# Editing an antibody Fv against Aquifex aeolicus aq_532

The target is the uncharacterized protein aq_532 from Aquifex aeolicus.

Target sequence: SDYLLRAESLFSQLKDANAKEETPYLYGKVKGYYEAIKLYAVEYKEDRIKTLFTLMSKNTKKAVRGAYTEREPLTELITFEPRVYFEEYCDGIMDECFYEKHYEKEKFIELVDYFSLKRRVEFLRNHEGKYCAPFDFGMAEALFNAVSLELMQEKPDEKVLIALREKLEPILVMAEEKLRYAMKKELPCYRNRLSEHIGYWKP

Starting Fv, with VH and VL each numbered sequentially: VH: QVTLKESGPTLVKPTQTLTLTCTFSGFSLSTFGMGVAWIRQPPGKALEWLAHIYWDDDEDYYPALENRLTITKDTSKNQVVLTMTNMDPVDTATYYCARIEGYYDSSGPFDYWGQGTLVTVSS VL: EIVLTQSPDFQSVTPKEKVTITCRASQSIGTYIHWYQQKPDQYPKLLIKYASESISGVPSRFSGSGSGTDFTLTINSLEAEDAATYYCQQSYTWPYTFGQGTKVEIK

Predicted structure:
């Protein structure tokens, strides 16, 4: 309940700055963190709520500043980098050795299809997702960051991971569809930004 | 156990650049949520926030002064540096650095302050 | 920019009496107000955060209240060492601003 009162203040700041219209990517990101916090609140995981709220409040401040300065930066992308190890297995009969690749927390990585999520979010981030699907991309990025943070925990919570993935998937699909359409139709959001990413030579 | 201390010149001529260093202990700017701010106080007048920098390199400046201010950090040395260009006699003030404890809510107060350093701008 | 207006500018108060200092914001700032005490020739010290939250090591005679635009710092029984200038400060939005200060003296 304490986070509800604090969240009301953050959303008031966003409303005062017209952030939904002026900084839709950051606005979406704030909303995504809030959705993640609500999932953790069901389980009363105070420290995880506070960590996510820190990110929520920072993105709110950046949205408000961005609205007044007409500037909207990309903000944090949090990725879980699991340790990789190889198990050598040798067949004495065939005198041949095999290597099997394993990840730390492999069960949880597979539960949410983490590497696929990571590639999809990174694609949006690197290909004008902020401009072509700002709200959905921002919200998806925040929910993805929450997945990453949960995977970083010593004992990840399977129920929370499933809930985060269920919330994240439809939002991520919407962002991807909007970007794909913009790319196919060469909408201004994509076309006008192409030169900024690759040292583009005009006409 | 948390301490901050300002260091730098106490007398500066008009148009010169002021460089102030905040050296702190008892916390690190590598810690999630932490920030350091610079606040000044002209003699006999109210406090004025100038700039801050957070653990994630996010920095903000008082708008009227943003073209004159630069804030940087060196996390390994536990230092934050403020540079202010084109000093004028109206900038004569005591300059403080202070910690922002921003875990949970990055809009936290200034919970620990340095002793301050008086900077006089005079020809 | 949010302007914080404190009232009164100055108070001379008999020891053990109650001191009330107000801070009015030029727009609603929720509970994002903090109070500081500054004794002569000293650095400011945080007394109250987020309108009413206590600070470890600060005497219980200091309390804060309010939300929105009107905030109050109360010293419920003034001690000699409480002679100081008191500032409110908002962290609701950039740029962060302070009130003009309220000086409290012992009568």
């Amino acid at each position: 309940s304490d986070y509800l009162l604090r969240a009301e203040s953050l959303f008031s700041q966003l409303k005062d700055a017209n952030a939904k219209e002026e900084t839709p990517y950051l606005y979406g990101k704030v909303k995504g963190y809030y959705e993640a916090i609500k999932l953790y609140a069901v389980e009363y995981k105070e420290d995880r709520i506070k960590t996510l709220f820190t990110l929520m409040s920072k993105n709110t401040k950046k949205a408000v500043r961005g609205a007044y300065t007409e500037r909207e930066p990309l903000t944090e992308l949090i990725t879980f980098e699991p340790r990789v190890y190889f198990e050598e297995y040798c067949d004495g009969i065939m005198d041949e050795c095999f290597y099997e690749k394993h990840y730390e927390k492999e069960k949880f990585i597979e539960l949410v299809d983490y590497f696929s999520l990571k590639r999809r979010v990174e694609f949006l981030r690197n290909h004008e997702g902020k401009y072509c699907a700002p709200f959905d991309f921002g919200m998806a990025e925040a929910l993805f960051n929450a997945v990453s943070l949960e995977l970083m925990q010593e004992k990840p919570d399977e129920k929370v991971l499933i809930a985060l993935r269920e919330k994240l998937e439809p939002i991520l699909v919407m962002a991807e569809e909007k970007l794909r359409y913009a790319m196919k139709k060469e909408l201004p959001c994509y076309r006008n930004r192409l030169s900024e990413h690759i040292g583009y030579w005009k006409p | 156990q948390v301490t901050l201390k300002e260091s730098g010149p106490t007398l500066v001529k008009p148009t010169q650049t002021l460089t102030l260093t905040c050296t702190f202990s008892g916390f690190s700017l590598s810690t999630f949520g932490m920030g350091v701010a610079w606040i000044r106080q002209p003699p006999g007048k109210a406090l004025e926030w100038l700039a801050h920098i957070y653990w994630d390199d996010d920095e903000d400046y008082y708008p009227a002064l943003e073209n004159r201010l630069t804030i940087t950090k060196d996390t390994s040395k536990n230092q934050v540096v403020l540079t202010m260009t084109n000093m004028d006699p109206v900038d004569t003030a005591t300059y403080y650095c202070a910690r922002i404890e921003g875990y949970y809510d990055s809009s936290g107060p200034f919970d620990y302050w340095g002793q301050g350093t008086l900077v006089t701008v005079s020809s | 920019e949010i302007v914080l207006t404190q009232s009164p500018d100055f108070q001379s108060v008999t020891p053990k009496e109650k001191v009330t200092i107000t801070c009015r914001a030029s727009q609603s700032i929720g509970t994002y107000i903090h109070w500081y005490q500054q004794k002569p020739d000293q650095y400011p010290k945080l007394l109250i955060k987020y309108a009413s939250e206590s600070i470890s090591g600060v005497p219980s005679r200091f309390s804060g209240s309010g939300s929105g635009t009107d905030f109050t710092l109360t010293i419920n029984s003034l001690e000699a060492e409480d002679a100081a200038t008191y500032y409110c400060q908002q962290s609701y939005t950039w740029p962060y601003t302070f009130g003009q200060g309220t000086k409290v003296e012992i009568k």

All structures here are modeled, and every statement about binding is a prediction from the modeled interface, not a measurement.

Variant 1. With VH Asp58Asn in CDR-H2, predicted affinity falls sharply. The aspartate lies against target Lys58 and Lys62 and forms a salt bridge with the former, whereas the asparagine only grazes target Lys61. The pose shifts, VH Tyr54 and Trp55 come off target Lys58, and VH Asp56 loses its bridge to target Lys62. Since asparagine is similar in size but neutral, the charge probably helps hold the loop on this basic patch. The starting design remains the running best.

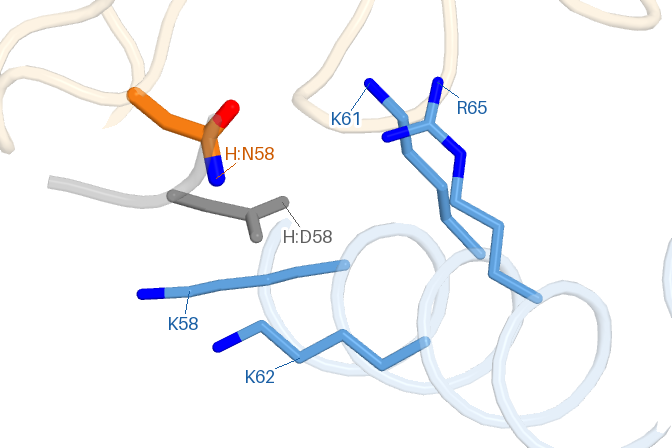
VH Asp58Asn is shown with the old side chain in gray, the new one in orange, and target Lys58, Lys61, Lys62 and Arg65 in blue. The close-ups each come from a single predicted structure, whose polar contacts are dashed; the discussion ignores those that don't recur across predictions.

Variant 2. VH His52Asp in CDR-H2, VH Glu66Lys in the framework and VL Thr93Ser in CDR-L3 together lower predicted affinity. VH Asp52 brushes target Lys61, where the histidine had no stable contact, and VH Asp60 gains a salt bridge to that lysine. However, VH Tyr54 leaves target Lys58, and VH Tyr103 and Tyr104 lose hydrogen bonds to the backbone of target Asp47 and Thr54, respectively. The set is dropped.

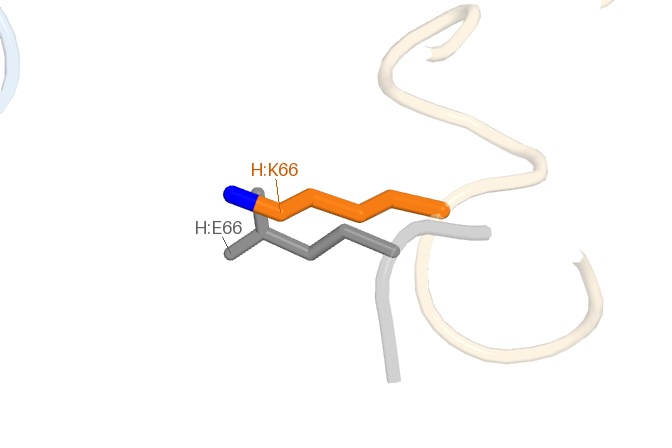
VH Glu66Lys is shown, with no target residue near enough to draw.

Variant 3. Predicted affinity rises when only VH Glu66Lys and VL Thr93Ser are made. VH position 66 has no lasting target contact before or after, the serine gives up a faint touch on target Val64, and VL Trp94 leaves target Tyr68, so the contacts do not explain the gain. The comparison with variant 2 does single out VH His52Asp as harmful in this background. Both edits enter the running best.

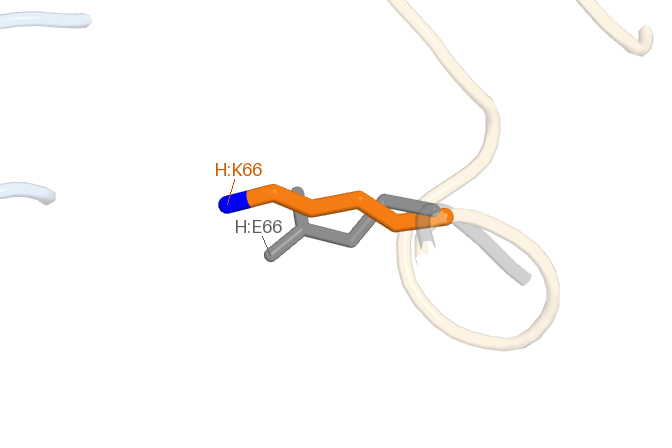
The framework edit VH Glu66Lys appears without any target residue in range.

Variant 4. Combining the reversion VH Lys66Glu with VH Tyr112Ser in CDR-H3 and VL Ser93Leu leaves predicted affinity about the same. Neither VH position engages the target, and the leucine, though larger and hydrophobic, only skims target Val64. VH Trp55 loses its packing against target Thr54, and VH Asp58 loses a salt bridge to target Arg65, at no evident net cost. The running best stands.

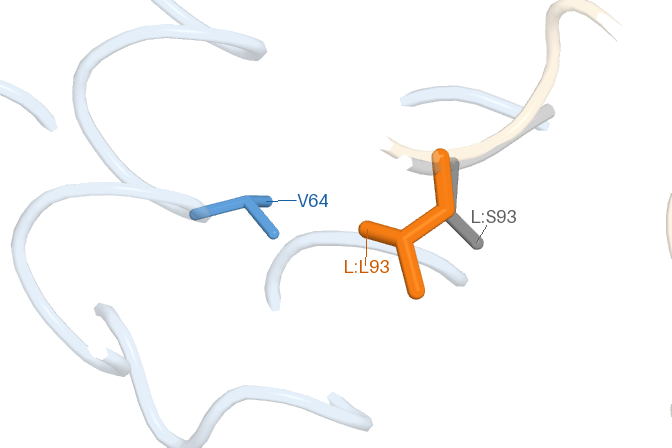
VL Ser93Leu is shown beside target Val64.

Variant 5. VH Ser107Gln in CDR-H3, VL Thr31Asn in CDR-L1 and VL Trp94Leu in CDR-L3 bring a large fall in predicted affinity. Of the replaced residues, only VH Ser107 reaches the target, lightly, at Lys61. The variant cannot be placed reliably on the target, so there are no new contacts to interpret and no single edit to blame. It is discarded.

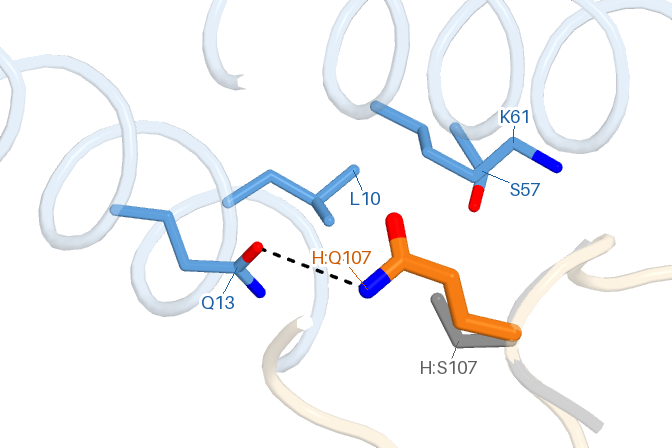
VH Ser107Gln is shown with target Leu10, Gln13, Ser57 and Lys61.

Variant 6. With VH Met34Val in CDR-H1, VL Ser28Arg in CDR-L1 and VL Trp94Leu, predicted affinity holds level. None of these positions has a persistent target contact before or after, which fits the result. The large ring at VL position 94 appears dispensable here, although the edits are not carried forward.

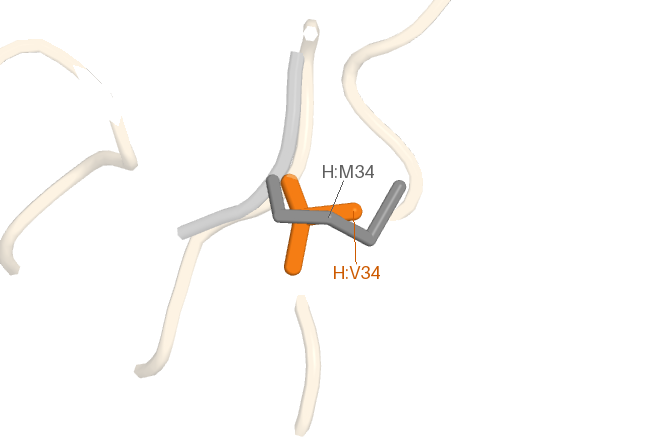
VH Met34Val is shown, with no target residue close enough to include.

Variant 7. The CDR-H3 edits VH Gly102Ala and Ser106Ala make little difference to predicted affinity. VH Ala102 grazes target Thr54 just as the glycine does. At VH position 106, removing the hydroxyl costs the side-chain hydrogen bonds to target Ser57 and the backbone of Lys58, but alanine keeps the main-chain bond to Ser57 and nestles against both residues. A close fit may therefore matter more here than the hydroxyl. The running best is unchanged.

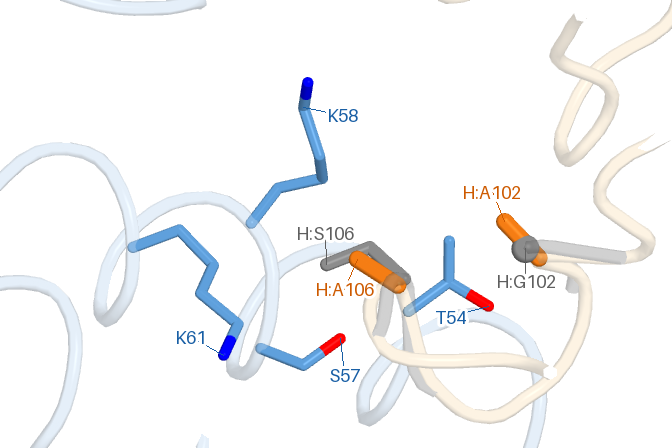
VH Ser106Ala and Gly102Ala are shown with target Thr54, Ser57, Lys58 and Lys61.

Variant 8. VH His52Asp, VL Thr31Asn and VL Trp94Leu leave predicted affinity essentially where it is. VH position 52 skims target Lys61 with either side chain, VL Asn31 just reaches target Ser9, and VL Leu94 settles against target Lys61. VH Asp60 again gains a salt bridge to that lysine, while VH Trp55 comes off target Thr54. These changes may offset one another, and the set is not kept.

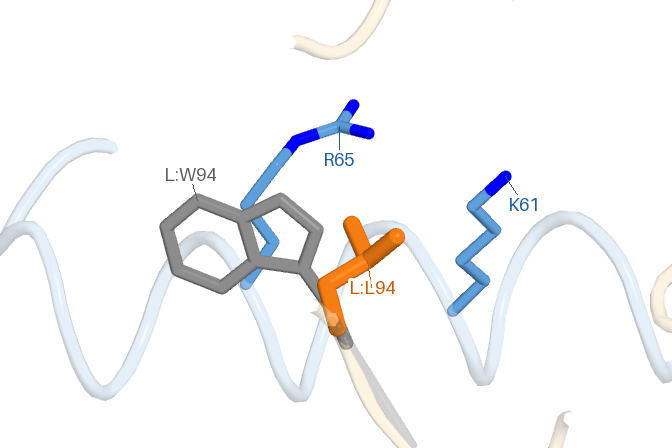
VL Trp94Leu is shown near target Lys61 and Arg65.

Variant 9. VH Gly102Ala, VH Ser107Gln, VL Ser93Tyr and VL Trp94Leu together raise predicted affinity. Where the serine has no stable contact, VL Tyr93 lies against target Gln13, Val64 and Tyr68 and hydrogen-bonds to the backbone of Gln13 and Ala17. VH Gln107 trades a faint touch on target Lys61 for a hydrogen bond to target Gln13, while VH Ala102 and VL Leu94 stay marginal. Target Lys61 also exchanges hydrogen bonds with VH Tyr54 and VL Tyr96 for salt bridges with VH Asp58 and Asp60. The reach of the new tyrosine and glutamine plausibly helps, but no edit is isolated. All four join the running best.

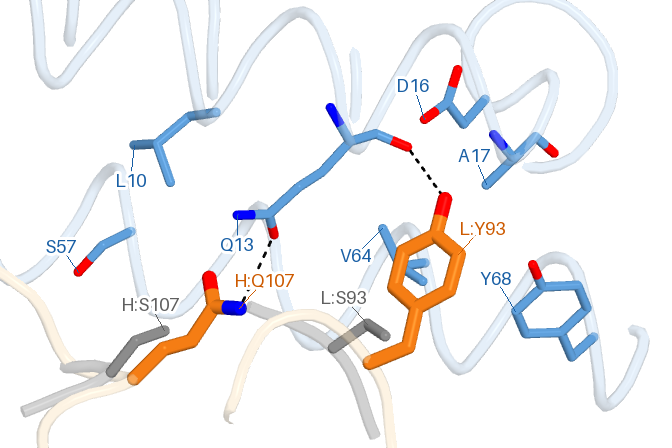
VL Ser93Tyr and VH Ser107Gln are shown among target residues including Gln13, Ala17, Val64 and Tyr68.

Variant 10. After VH Asp58Tyr, VL Tyr32Ser in CDR-L1, and VL Tyr92Ser and Tyr93Phe in CDR-L3, predicted affinity falls steeply. In the running best, VH Asp58 pairs with target Lys58, Lys61 and Arg65, VL Tyr32 rests on target Ser9, and VL Tyr92 engages target Gln13 and Asp16. The edits remove that charge, both of those rings and the hydroxyl of VL Tyr93. Any of these losses could matter, and no trustworthy pose emerges to separate them. The variant is rejected.

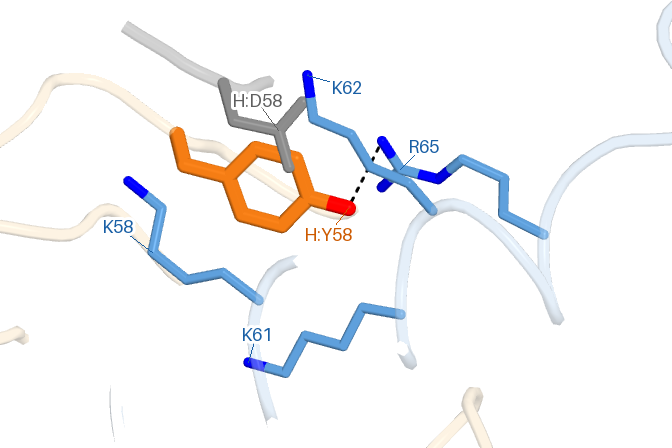
VH Asp58Tyr is shown with target Lys58, Lys61, Lys62 and Arg65.

Variant 11. VH Tyr103Trp and Gln107Lys in CDR-H3, with VL Tyr32Thr and Tyr96Glu in CDR-L1 and CDR-L3, send predicted affinity far below the running best. The replaced residues meet target Lys50, Gln13, Ser9 and, faintly, Lys61, in that order. A new lysine near target Lys61 could be repelled, and threonine offers less packing surface than tyrosine, but the pose is too uncertain to check either idea. None of the edits is retained.

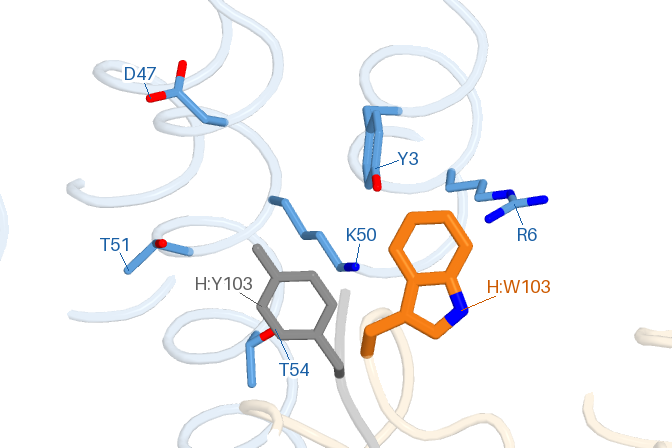
VH Tyr103Trp is shown with target Tyr3, Arg6, Asp47, Lys50, Thr51 and Thr54.

Variant 12. With VH Met34Val and VL Ser28Arg, Thr31Asn, Ile55Thr (in CDR-L2) and Tyr96Trp, predicted affinity rises slightly. VL Arg28 brushes target Asp16, VL position 96 loses its light touch on target Lys61, and the other edited sites make no lasting contact. VL Tyr93 even loses its hold on target Gln13 and Ala17, so the contacts give no clear reason for the gain. All five edits are carried forward. The running best now contains every edit from variant 5, which suggests that their effect depends on the surrounding sequence.

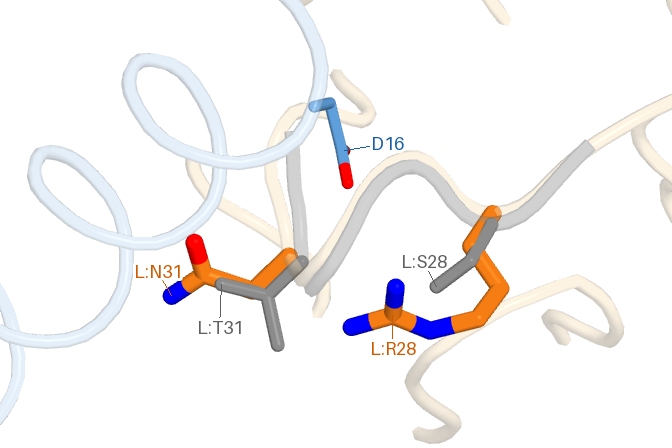
VL Ser28Arg and Thr31Asn are shown with target Asp16.

Variant 13. Pairing VH Ser106Ala with the reversion VL Arg28Ser produces no appreciable change in predicted affinity. As in variant 7, alanine sheds the hydroxyl's hydrogen bonds but keeps the main-chain bond to target Ser57 and the packing against Ser57 and Lys58. The faint contact with target Asp16 goes with the arginine, while VL Tyr92 and Tyr93 gain bonds to the backbone of target Gln13. The running best stays as it is.

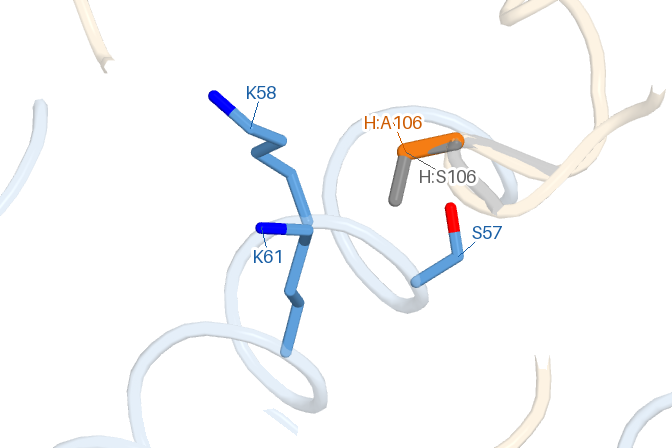
VH Ser106Ala is shown beside target Ser57, Lys58 and Lys61.

Variant 14. VL Arg28Ser alone keeps predicted affinity about level. The serine does not reach target Asp16, and VL Tyr92 and Tyr93 again pick up contacts with target Gln13. Despite its complementary charge, the arginine seems too loosely engaged to give a net benefit. The reversion is not adopted here.

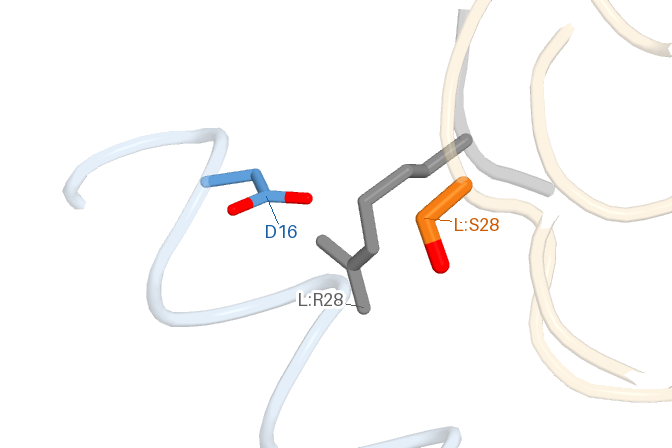
VL Arg28Ser is shown near target Asp16.

Variant 15. VH Ala102Tyr and Asp105Tyr, both in CDR-H3, cause predicted affinity to fall a long way. Beforehand, the alanine just touches target Thr54 and the aspartate forms a salt bridge with target Arg6; afterward, no dependable pose is found. Two bulky rings may crowd or reshape the loop, and the lost charge may add to the cost, but these effects are not separated. Both edits are dropped.

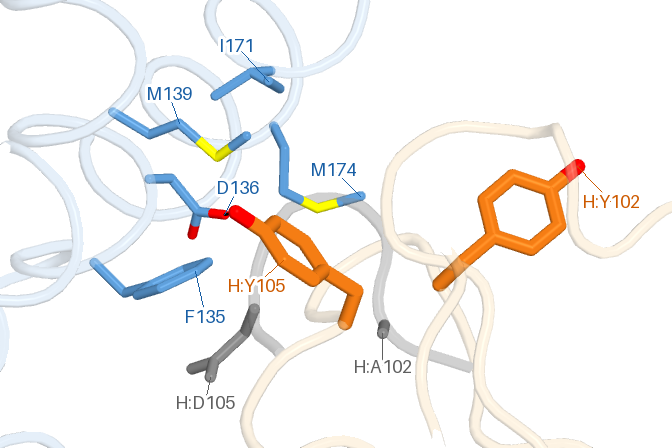
VH Asp105Tyr and Ala102Tyr are shown with target Phe135, Asp136, Met139, Ile171 and Met174, the earlier binder being overlaid on the variant's pose.

Variant 16. When VH His52Asp accompanies VL Arg28Ser, predicted affinity rises. The reversion alone is neutral in variant 14, which points to the aspartate. Yet it has no stable target contact, whereas the histidine grazes target Lys61. Elsewhere, VH Gln107 comes to rest against that lysine as VH Tyr54 leaves it, VL Tyr93 regains target Gln13, and VH Tyr103 and Tyr104 give up hydrogen bonds to target Thr51 and Tyr3. Because the same edit hurts in variant 2 and belongs to a neutral set in variant 8, its effect is probably indirect and dependent on its neighbors. Both edits enter the running best.

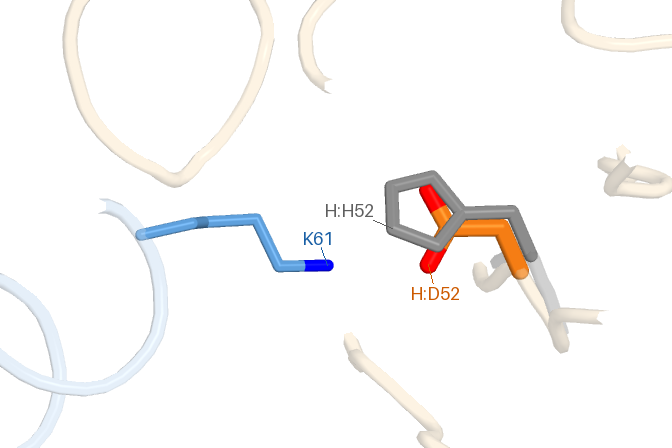
VH His52Asp is shown with target Lys61.

Variant 17. VL Glu53Gln in CDR-L2 lowers predicted affinity. The glutamate's salt bridge to target Arg6 gives way to hydrogen bonds with target Asp2 and Arg6. VH Asp105 regains a bridge to the arginine, but VL Tyr93 comes off target Tyr68 and VH Ser106 loses a bond to the backbone of target Ser57. With the side chain's shape nearly preserved, the missing charge is the likely cause. The glutamate stays.

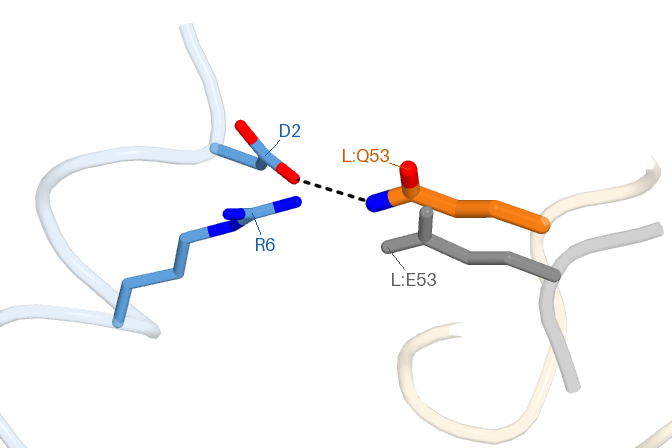
VL Glu53Gln is shown with target Asp2 and Arg6.

The overall best is variant 16, with a confidently modeled interface and predicted affinity far above the start. It carries VH Met34Val, His52Asp, Glu66Lys, Gly102Ala and Ser107Gln, and VL Thr31Asn, Ile55Thr, Thr93Tyr, Trp94Leu and Tyr96Trp.

Final sequence: VH: QVTLKESGPTLVKPTQTLTLTCTFSGFSLSTFGVGVAWIRQPPGKALEWLADIYWDDDEDYYPALKNRLTITKDTSKNQVVLTMTNMDPVDTATYYCARIEAYYDSQGPFDYWGQGTLVTVSS VL: EIVLTQSPDFQSVTPKEKVTITCRASQSIGNYIHWYQQKPDQYPKLLIKYASESTSGVPSRFSGSGSGTDFTLTINSLEAEDAATYYCQQSYYLPWTFGQGTKVEIK

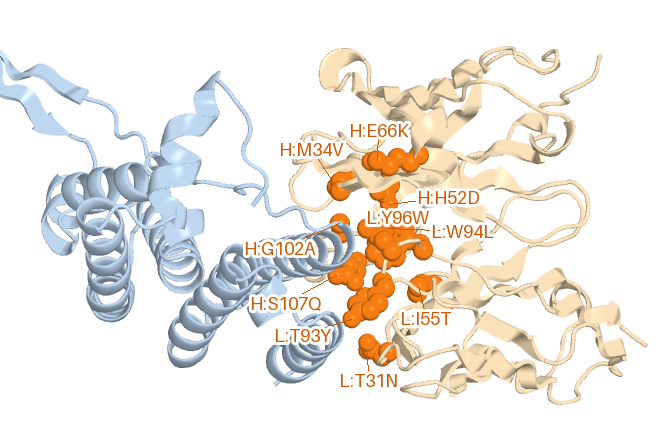
The whole final complex is shown with the target in pale blue, the binder in pale orange and the side chains that differ from the start as orange spheres.

On this helical surface, the predictions favor acidic side chains opposite the target's basic ones. VH Asp56, Asp58 and Asp60 serve the patch of target Lys58, Lys61, Lys62 and Arg65, while VL Glu53 pairs with target Arg6. The clearest evidence comes from VH position 58 and VL position 53, where even the matching amide lowers predicted affinity.

Around those charges, the favored design uses aromatic packing. VH Phe32 covers target Thr51, Thr54 and Leu55, VH Tyr54 and Trp55 meet target Lys58, and VH Tyr103 and Tyr104 lie on target Lys50, with Tyr104 extending to target Arg6 and Phe53. VL Tyr32 covers target Ser9. Near target Gln13, the models favor side chains that both pack and hydrogen-bond, namely VL Tyr92, VL Tyr93 and VH Gln107. Support for these positions comes from contacts and grouped edits only. Small residues suit VH positions 102 and 106, where alanine is tolerated.

The predictions argue against neutralizing the salt-bridging acids, and against combinations that add bulky rings to CDR-H3 or strip the contacting VL tyrosines. They favor VH Asp52 only in context, so an edit with little direct contact needs reassessing whenever its surroundings change.